The starting design is a nanobody, a single antibody domain of 112 residues, posed against UPF0212 protein ENP88_05795 from Archaeoglobi; the target sequence shown may be one domain of that protein. Every structure and every outcome described here is a computational prediction, and none has been measured in an assay. Residues are numbered sequentially along each chain, not by an antibody numbering scheme.

Target sequence: MPDYIVAVQVGWIVKKVKSVEDAIRIAIAEAGKKLSPDLSFVRINVGTLDCPKCGSTFKSAFLVSKTALVGLVLEMKVFNAQSKEHAERIAKREIGKRMPNIAIEVLDVKEI

Starting nanobody sequence: EVQLVESGGGLVQAGGSLRLSCVASGILISLAKMAWYRQPPGNERDWVATIGYLRTKYADSVKGRFTVSRDNAKNTLYLQMNSLEPEDTATYYCWDKKRKIWGQGTLVTVSS

Here is the predicted structure of the unmutated complex.
Amino acid sequence: MPDYIVAVQVGWIVKKVKSVEDAIRIAIAEAGKKLSPDLSFVRINVGTLDCPKCGSTFKSAFLVSKTALVGLVLEMKVFNAQSKEHAERIAKREIGKRMPNIAIEVLDVKEI
Amino acid sequence: EVQLVESGGGLVQAGGSLRLSCVASGILISLAKMAWYRQPPGNERDWVATIGYLRTKYADSVKGRFTVSRDNAKNTLYLQMNSLEPEDTATYYCWDKKRKIWGQGTLVTVSS
Repeated sequence: MPDYIVAVQVGWIVKKVKSVEDAIRIAIAEAGKKLSPDLSFVRINVGTLDCPKCGSTFKSAFLVSKTALVGLVLEMKVFNAQSKEHAERIAKREIGKRMPNIAIEVLDVKEI
Repeated sequence: EVQLVESGGGLVQAGGSLRLSCVASGILISLAKMAWYRQPPGNERDWVATIGYLRTKYADSVKGRFTVSRDNAKNTLYLQMNSLEPEDTATYYCWDKKRKIWGQGTLVTVSS
């Protein structure tokens, strides 16, 4: 059975920050902590944010009143999946276990 | 306010090359699943290429001759078309999969 890379996007809330740059650094660190130790192999990159009303895309973070929403991309290698769709389900399940109450959107899947 | 605007079409001799551009506004294309389609005169739109976060795919009829890429700084999707043949004559469209938005198209005519 083949291996896959699954890329997903999550929105990460960071409180009590004054800059987008700090919010991004904190979001990456907090997401990494939530994934550790079992999913420490998952790569974390900066993502984008979509406006739910109009569909426009914003850069990596949106800061209002010391609270930031940060878009993150998580790249997870999934071994021995039965299909692309199976790999997607595994990635969403495993990441979701470590990140409850966070919506997870699949961006892409690649067989390796 | 999401818009896709294609350009770079024109008349070219068989064997020649063109580079098409698709400038996006209202979205950031860096993570977007985007595609090029073409509509030959009097025919339906045909898929040409897709660029995703992890993968780029091409129709068999254009493999090895066409290359899709993006420039995130300019928020622009490109289609480099080499070794053009009269069968490549069409109006070329870029497409955003998530928002199901088309550009207005740019006409490419390949003469014998």

In the model, all three binding loops of the nanobody touch the target. In the first loop, CDR1, the backbone of Gly26 hydrogen-bonds to Ser56 and Thr57 of the target, Leu28 lies against Thr48, Thr57 and Lys59, and Leu31 rests on Gly47, Thr48 and Val73. In the second loop, CDR2, Tyr53 covers target residues Ala7, Val73 and Glu75 and hydrogen-bonds to Asn45 and Glu75. Its neighbour Leu54 sits among Ile5, Ala7, Asp108, Val109 and Lys110, and Arg55 pairs with Asp108. In the third loop, CDR3, Lys98 forms salt bridges with Asp50 and Glu105, while Arg99 forms one with Asp50 and hydrogen-bonds to Thr57 and to the backbone of Gly55. The target site therefore mixes small nonpolar patches with several acidic side chains, plus lysines at its edge. Substitutions are tried on the best design so far, the incumbent, which changes only when a trial improves on it.

Trial 1 makes the substitution R55T in CDR2. Predicted binding is improved, so Thr55 joins the incumbent. Arg55 has a salt bridge with the target's Asp108, a side-chain hydrogen bond to the backbone of Val109 and contact with Lys110, but it also lies close to Lys84, which carries the same charge. Thr55 gives up the salt bridge yet still hydrogen-bonds to Asp108 and touches Lys110. A likely reason for the gain is relief from the repulsion between Arg55 and Lys84.

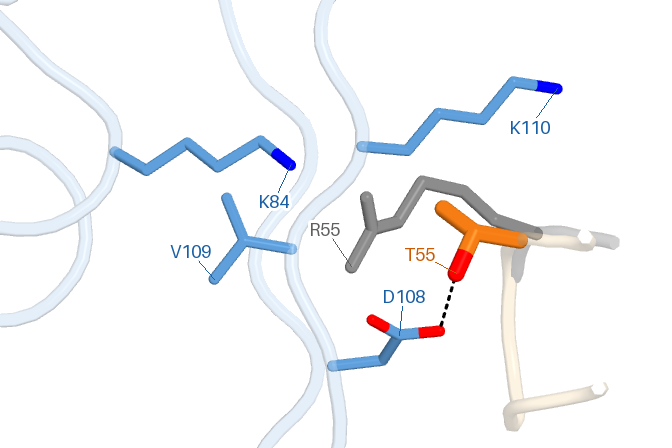
Close-up of R55T, with the old side chain in gray, the new one in orange and target residues Lys84, Asp108, Val109 and Lys110 in blue. Here and below, any dashes link polar atoms that lie close in one sampled model; the text follows the consensus of the predictions, so the two can differ.

Trial 2 tests G52R, also in CDR2. Predicted binding is essentially unchanged, and the incumbent keeps Gly52. The glycine only comes near the target's Asp108, whereas Arg52 forms a salt bridge with it. Elsewhere, the binder's Lys98 loses its salt bridge with Glu105. The new charge pair may simply be offset by the lost one.

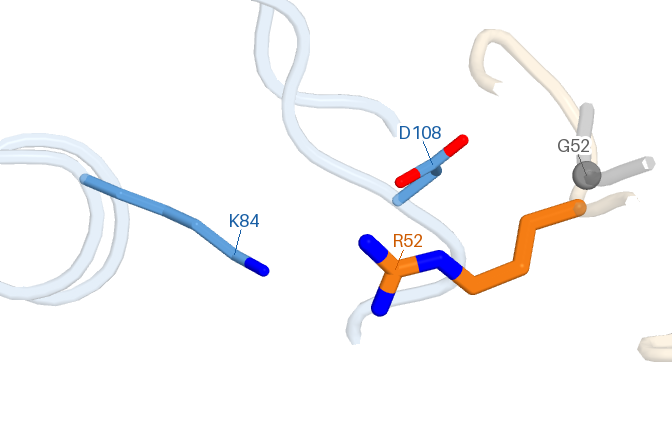
Close-up of G52R beside target residues Lys84 and Asp108.

Trial 3 substitutes I27V in CDR1. Predicted binding is again about the same, so Ile27 stays. Either side chain makes only marginal contact with the target's Thr57. Valine is a slightly smaller nonpolar residue, and at a position that contributes so little contact, a change this mild would not be expected to matter much.

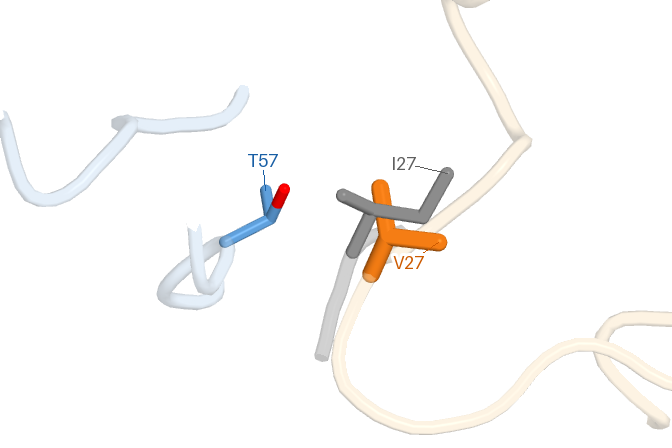
Close-up of I27V near target residue Thr57.

Trial 4 combines two CDR1 substitutions, L28D and S30R. Predicted binding is improved, and both are carried forward. Leu28 lies against the target's Thr48, Thr57, Phe58 and Lys59, while Asp28 keeps only the contact with Thr48. Ser30 merely approaches Thr48, but the side chain of Arg30 hydrogen-bonds to the backbone of Val46. The binder's Glu1 also gains a backbone hydrogen bond to Ser56. The long, polar arginine plausibly helps by reaching Val46, though this trial cannot divide the gain between the two substitutions.

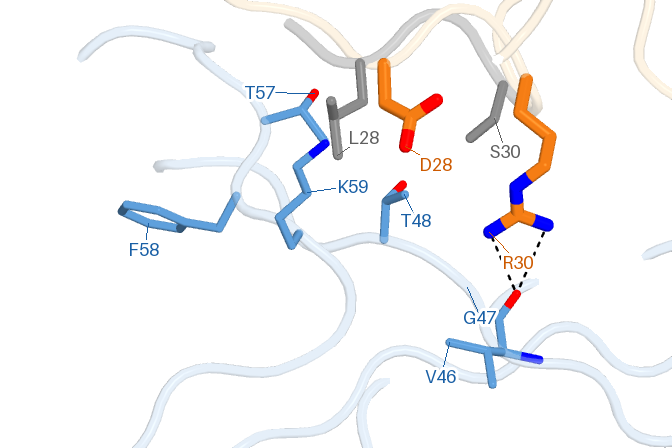
Close-up of L28D and S30R, with target residues Val46, Gly47, Thr48, Thr57, Phe58 and Lys59.

Trial 5 pairs Y53R with L54F in CDR2. Predicted binding is strongly reduced, and the incumbent stands. Tyr53 covers the target's Ala7, Val73 and Glu75 and hydrogen-bonds to Glu75; Arg53 makes a salt bridge with Glu75 but loses Ala7 and Val73. Phe54 touches more of the target than Leu54 does, adding Val6, Glu75 and Val109. More contact evidently does not guarantee a better prediction. Exchanging an aromatic ring for a charged chain beside nonpolar residues may be part of the cost, but the two substitutions are not separated.

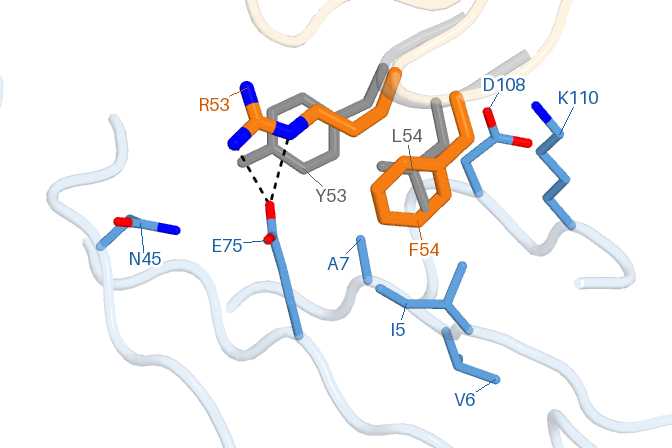
Close-up of Y53R and L54F around target residues Ile5, Val6, Ala7, Asn45, Glu75, Asp108 and Lys110.

Trial 6 joins R30H in CDR1 to T55N in CDR2. Predicted binding is strongly reduced, so neither is kept. His30 comes near the target's Val46 but loses the hydrogen bond that Arg30 makes to its backbone. Asn55, by contrast, keeps its hydrogen bonds to Asp108 and adds one from its side chain to the backbone of Val109. The contacts therefore point towards position 30, where the shorter histidine may not reach as well, but the pair alone cannot settle the matter.

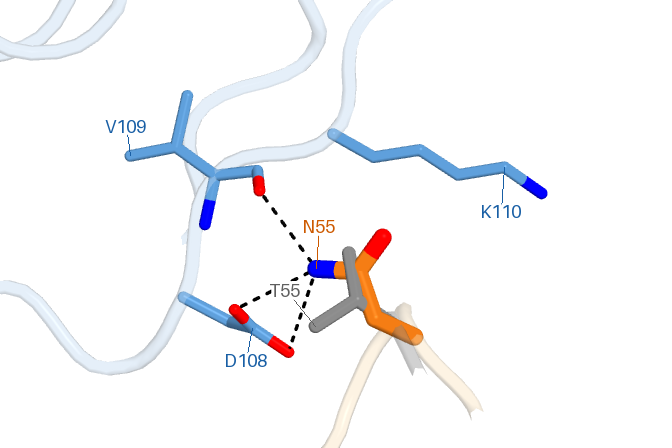
Close-up of T55N, with target residues Asp108, Val109 and Lys110.

Trial 7 makes R30G alone in CDR1. Predicted binding is reduced, and Arg30 remains. Glycine has no side chain with which to replace the hydrogen bond to the backbone of the target's Val46, and no steady contact takes its place. That missing bond is the simplest explanation for the decline.

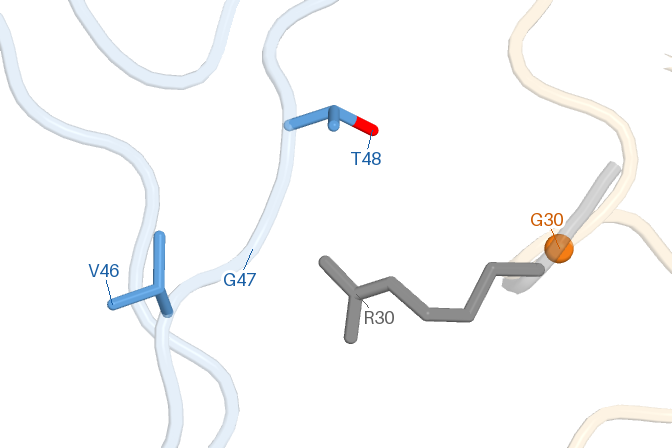
Close-up of R30G near target residues Val46, Gly47 and Thr48.

Trial 8 moves to CDR3 with R99M. Predicted binding is reduced, and the incumbent retains Arg99. The arginine forms a salt bridge with the target's Asp50 and hydrogen-bonds to Thr57 and to the backbone of Gly55. Met99 is left with contact against Gly55 alone. Nearby, Asp28 of the binder gains a backbone hydrogen bond with Thr57, while Glu1 loses its bond to Ser56. Methionine is uncharged, so it cannot answer the negative charge of Asp50, which probably accounts for much of the loss.

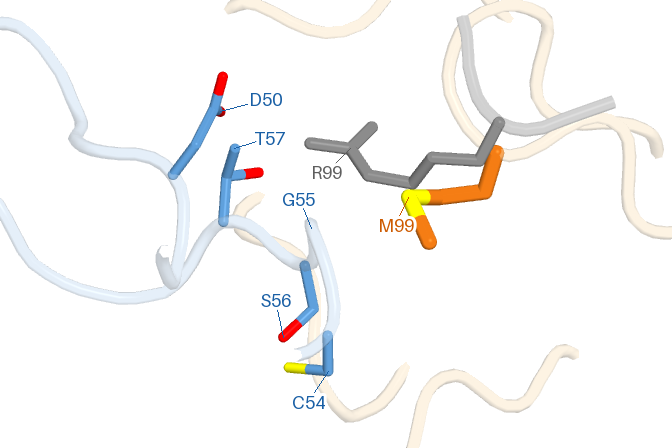
Close-up of R99M, with target residues Asp50, Cys54, Gly55, Ser56 and Thr57.

Trial 9 combines G52S and L54I in CDR2. Predicted binding is reduced, and both original residues stay. Ser52 settles against the target's Asp108, which Gly52 only approaches. Ile54 keeps Ile5, Asp108 and Lys110 but no longer touches Ala7, and the binder's Glu1 loses its hydrogen bond to Ser56. Isoleucine is as nonpolar as leucine but differently branched, so a poorer fit near Ala7 is one possible reason. The share due to each substitution remains unknown.

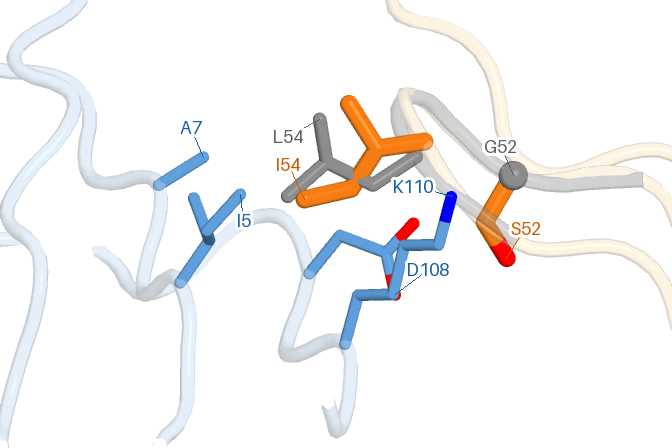
Close-up of G52S and L54I, with target residues Ile5, Ala7, Asp108 and Lys110.

Trial 10 places threonine at two positions, R30T in CDR1 and Y53T in CDR2. Predicted binding is strongly reduced, and the incumbent is unchanged. Thr30 has no steady contact with the target, so the bond to the backbone of Val46 disappears. Thr53 now lies against Leu107 and Asp108, having lost Ala7, Val73 and Glu75. Small new contacts by the binder's Asp28 and Leu54 do not compensate. Threonine is much smaller than either residue it replaces, which fits the loss of reach at both sites, but the trial does not show which matters more.

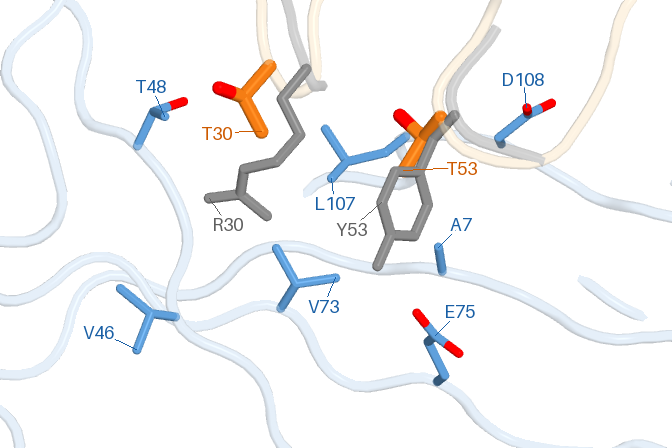
Close-up of R30T and Y53T, with target residues Ala7, Val46, Thr48, Val73, Glu75, Leu107 and Asp108.

Trial 11 tests L54N by itself in CDR2. Predicted binding is strongly reduced, so Leu54 is retained. Asn54 still touches the target's Asp108 and Lys110, and its backbone still hydrogen-bonds to Asp108. What vanishes is the contact with Ile5 and Ala7. A polar side chain is a poor match for that nonpolar pair, and this is the likely cause.

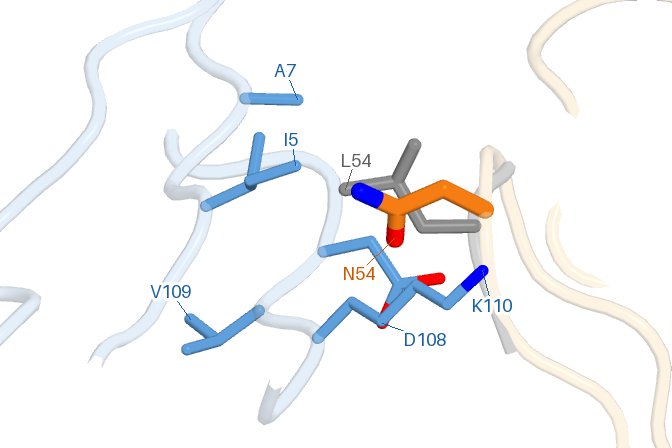
Close-up of L54N among target residues Ile5, Ala7, Asp108, Val109 and Lys110.

Trial 12 substitutes G26Q at the start of CDR1. Predicted binding is essentially unchanged, and Gly26 stays. The glycine shares a backbone-to-backbone hydrogen bond with the target's Thr57. Gln26 gives that up and only comes close to Ser56, Thr57 and Phe58, while the binder's Glu1 also loses its bond to Ser56. The contacts alone would suggest some loss, so they do not explain why the prediction holds steady.

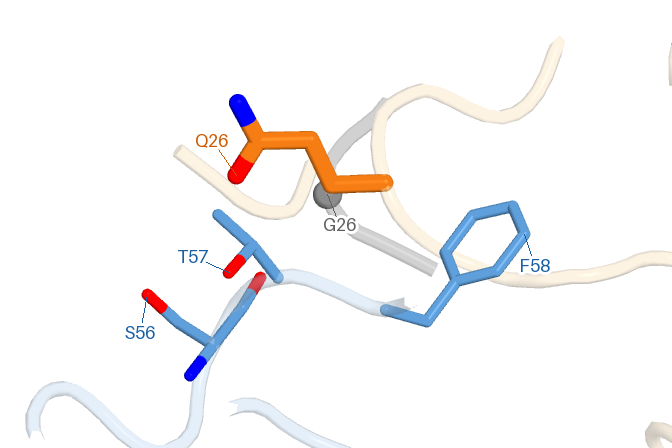
Close-up of G26Q, with target residues Ser56, Thr57 and Phe58.

Trial 13 makes I29V in CDR1. Predicted binding is improved, and Val29 enters the incumbent. Neither the isoleucine nor the valine has a steady contact with the target, and no other contact changes with the substitution. The interface therefore offers no explanation. An indirect effect through the loop's own packing is possible, but nothing here demonstrates it.

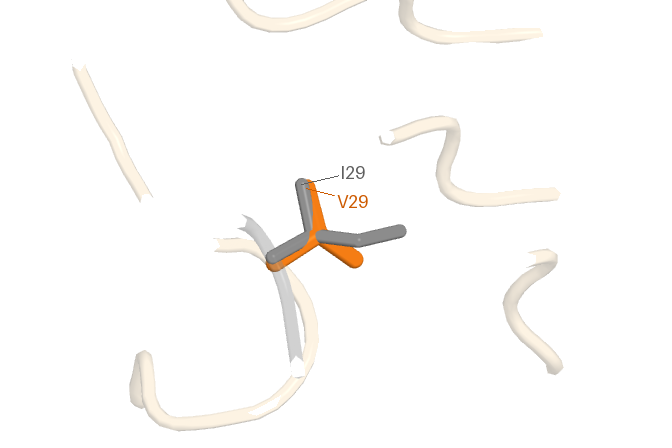
Close-up of I29V, a position with no target residue close enough to be drawn.

Trial 14 pairs R30M in CDR1 with T55Y in CDR2. Predicted binding is strongly reduced, and neither is adopted. Met30 rests on the target's Gly47 instead of hydrogen-bonding to the backbone of Val46. Tyr55 touches Asp108 but loses both the hydrogen bonds to it and the contact with Lys110. Leu31, Tyr53 and Leu54 of the binder each pick up an extra contact, without rescuing the prediction. Losing polar partners at both positions may explain the drop, although the two effects are not isolated.

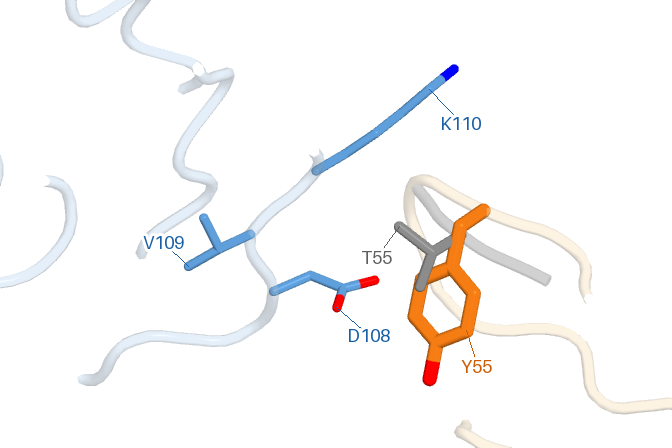
Close-up of T55Y, with target residues Asp108, Val109 and Lys110.

Trial 15 tests R30H alone, now with Val29 in the background. Predicted binding is strongly reduced, and Arg30 is kept. His30 makes no steady contact with the target, so the hydrogen bond to the backbone of Val46 is gone. Two other binder residues lose contacts as well: Asp28 its hydrogen bond to Thr48, and Lys33 its salt bridge with Asp108. Histidine's shorter side chain probably fails to replace arginine's reach. Since this substitution alone brings a large decline, the outcome of trial 6 need not be blamed on T55N.

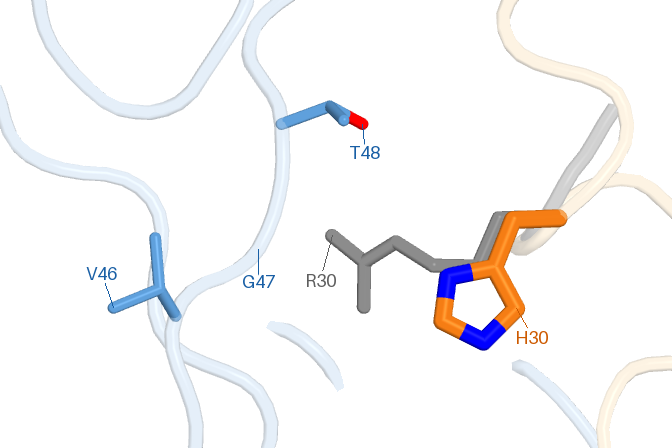
Close-up of R30H, with target residues Val46, Gly47 and Thr48.

Trial 16 reverses the charge in CDR3 with R99E. Predicted binding is reduced, and Arg99 survives again. The salt bridge with the target's Asp50 is lost, and Glu99 finds no steady contact of its own. Lys98 next door also loses its salt bridge with Glu105, while Glu1 gains a backbone hydrogen bond with Gly55. A negative side chain facing the negative Asp50 should be repelled, which is the probable reason.

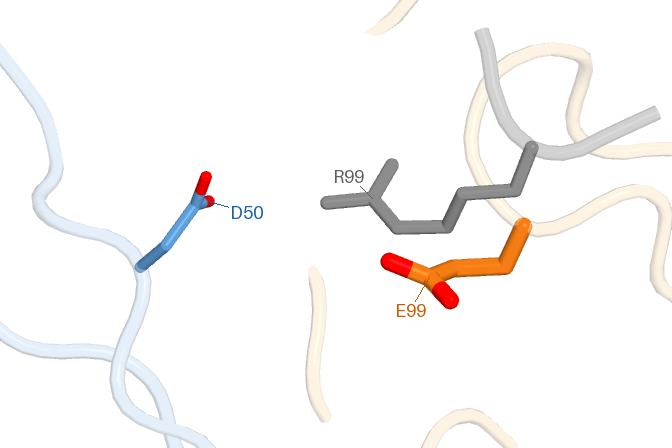
Close-up of R99E beside target residue Asp50.

Trial 17 tries R30P in CDR1. Predicted binding is strongly reduced, so the incumbent does not change. Pro30 has no steady contact with the target, and the bond to the backbone of Val46 is lost, together with the salt bridge between the binder's Lys33 and Asp108. Leu54 gains contact with Val109, to little effect. Proline's side chain has no polar group to stand in for arginine's, a likely contributor to the decline.

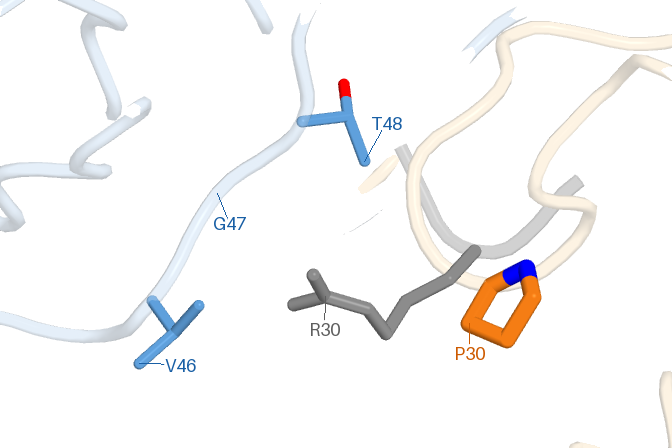
Close-up of R30P, with target residues Val46, Gly47 and Thr48.

Trial 18 makes L54G in CDR2. Predicted binding is strongly reduced, and Leu54 stays. Leu54 touches the target's Ile5, Ala7, Asp108 and Lys110. The placement of the glycine variant is too uncertain for its contacts to be read. Still, glycine has no side chain to fill the space that leucine occupies, which suggests why the prediction suffers.

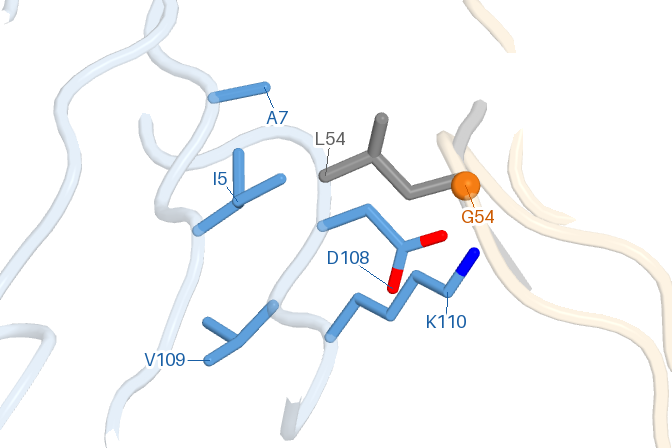
Close-up of L54G, with the variant laid onto the earlier design's pose beside target residues Ile5, Ala7, Asp108, Val109 and Lys110.

Trial 19 returns to L54N, this time with Val29 present. Predicted binding is strongly reduced, as in trial 11, and the incumbent holds. Asn54 again keeps Asp108 and Lys110 but loses Ile5 and Ala7. The same mismatch between a polar side chain and a nonpolar patch is the likely reason, and the change at position 29 does not soften it.

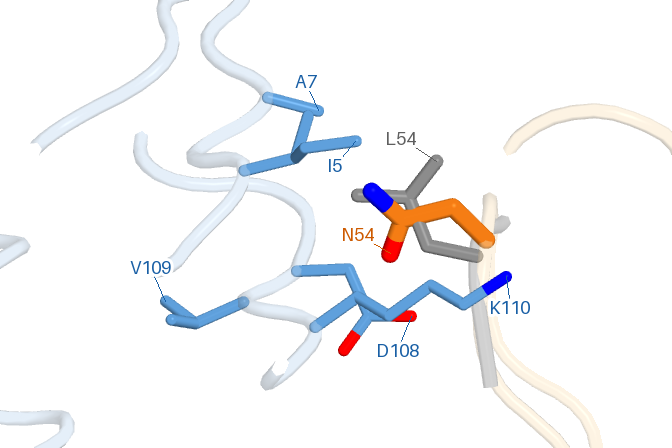
Close-up of L54N in the Val29 background, with target residues Ile5, Ala7, Asp108, Val109 and Lys110.

The best design overall is the incumbent from trial 13, which carries R55T, L28D, S30R and I29V. Its predicted binding is strongly improved over the starting design, and its interface is modelled with confidence.

Final nanobody sequence: EVQLVESGGGLVQAGGSLRLSCVASGIDVRLAKMAWYRQPPGNERDWVATIGYLTTKYADSVKGRFTVSRDNAKNTLYLQMNSLEPEDTATYYCWDKKRKIWGQGTLVTVSS

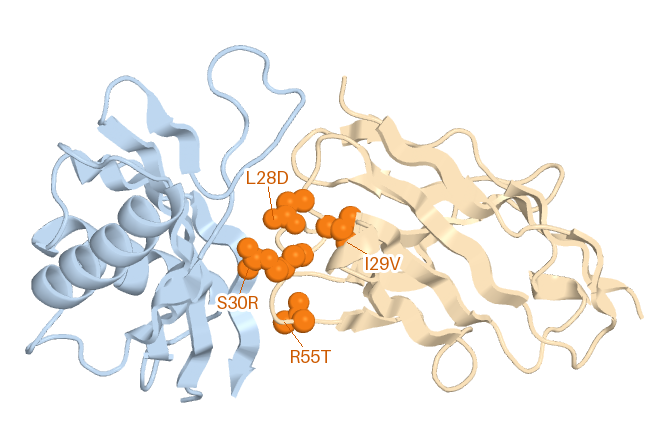
The whole final complex, with the target in pale blue, the binder in pale orange and the side chains that differ from the starting design as orange spheres.

For this target, the predictions favor a binder that matches each part of the site with its own kind of side chain. At position 54, they favor leucine against the target's Ile5 and Ala7. Asparagine and glycine each bring a large predicted loss on their own, while isoleucine and phenylalanine were tried only alongside other substitutions, so their separate effects remain open.

At position 30, they favor arginine, whose side chain bonds to the backbone of Val46. Glycine, histidine and proline all reduce predicted binding when tested alone, and none keeps that bond. Threonine and methionine lose it too, though only in paired trials. At position 99, a positive charge facing Asp50 is favored: both the neutral methionine and the negative glutamate do worse.

At position 55, the small, polar threonine is preferred to arginine, perhaps because Lys84 lies nearby. Asparagine and tyrosine there came only with changes at position 30 and cannot be judged alone. Tyr53 has a broad set of contacts that is worth preserving, but it too was altered only in pairs. Asp28 arrived together with Arg30, so its own value is unproven. Lys33 and Lys98 pair with Asp108 and Glu105 in the final model, yet neither was ever varied.

Positions 26 and 27 tolerate the single changes tried, and an added arginine at position 52 brings no predicted gain despite its new salt bridge. Valine at position 29 helps for reasons the contacts do not reveal. What the predictions advise against is polar or missing side chains at position 54, loss of arginine at position 30, and negative charge facing the acidic Asp50. They also caution against counting contacts as a substitute for suitable chemistry.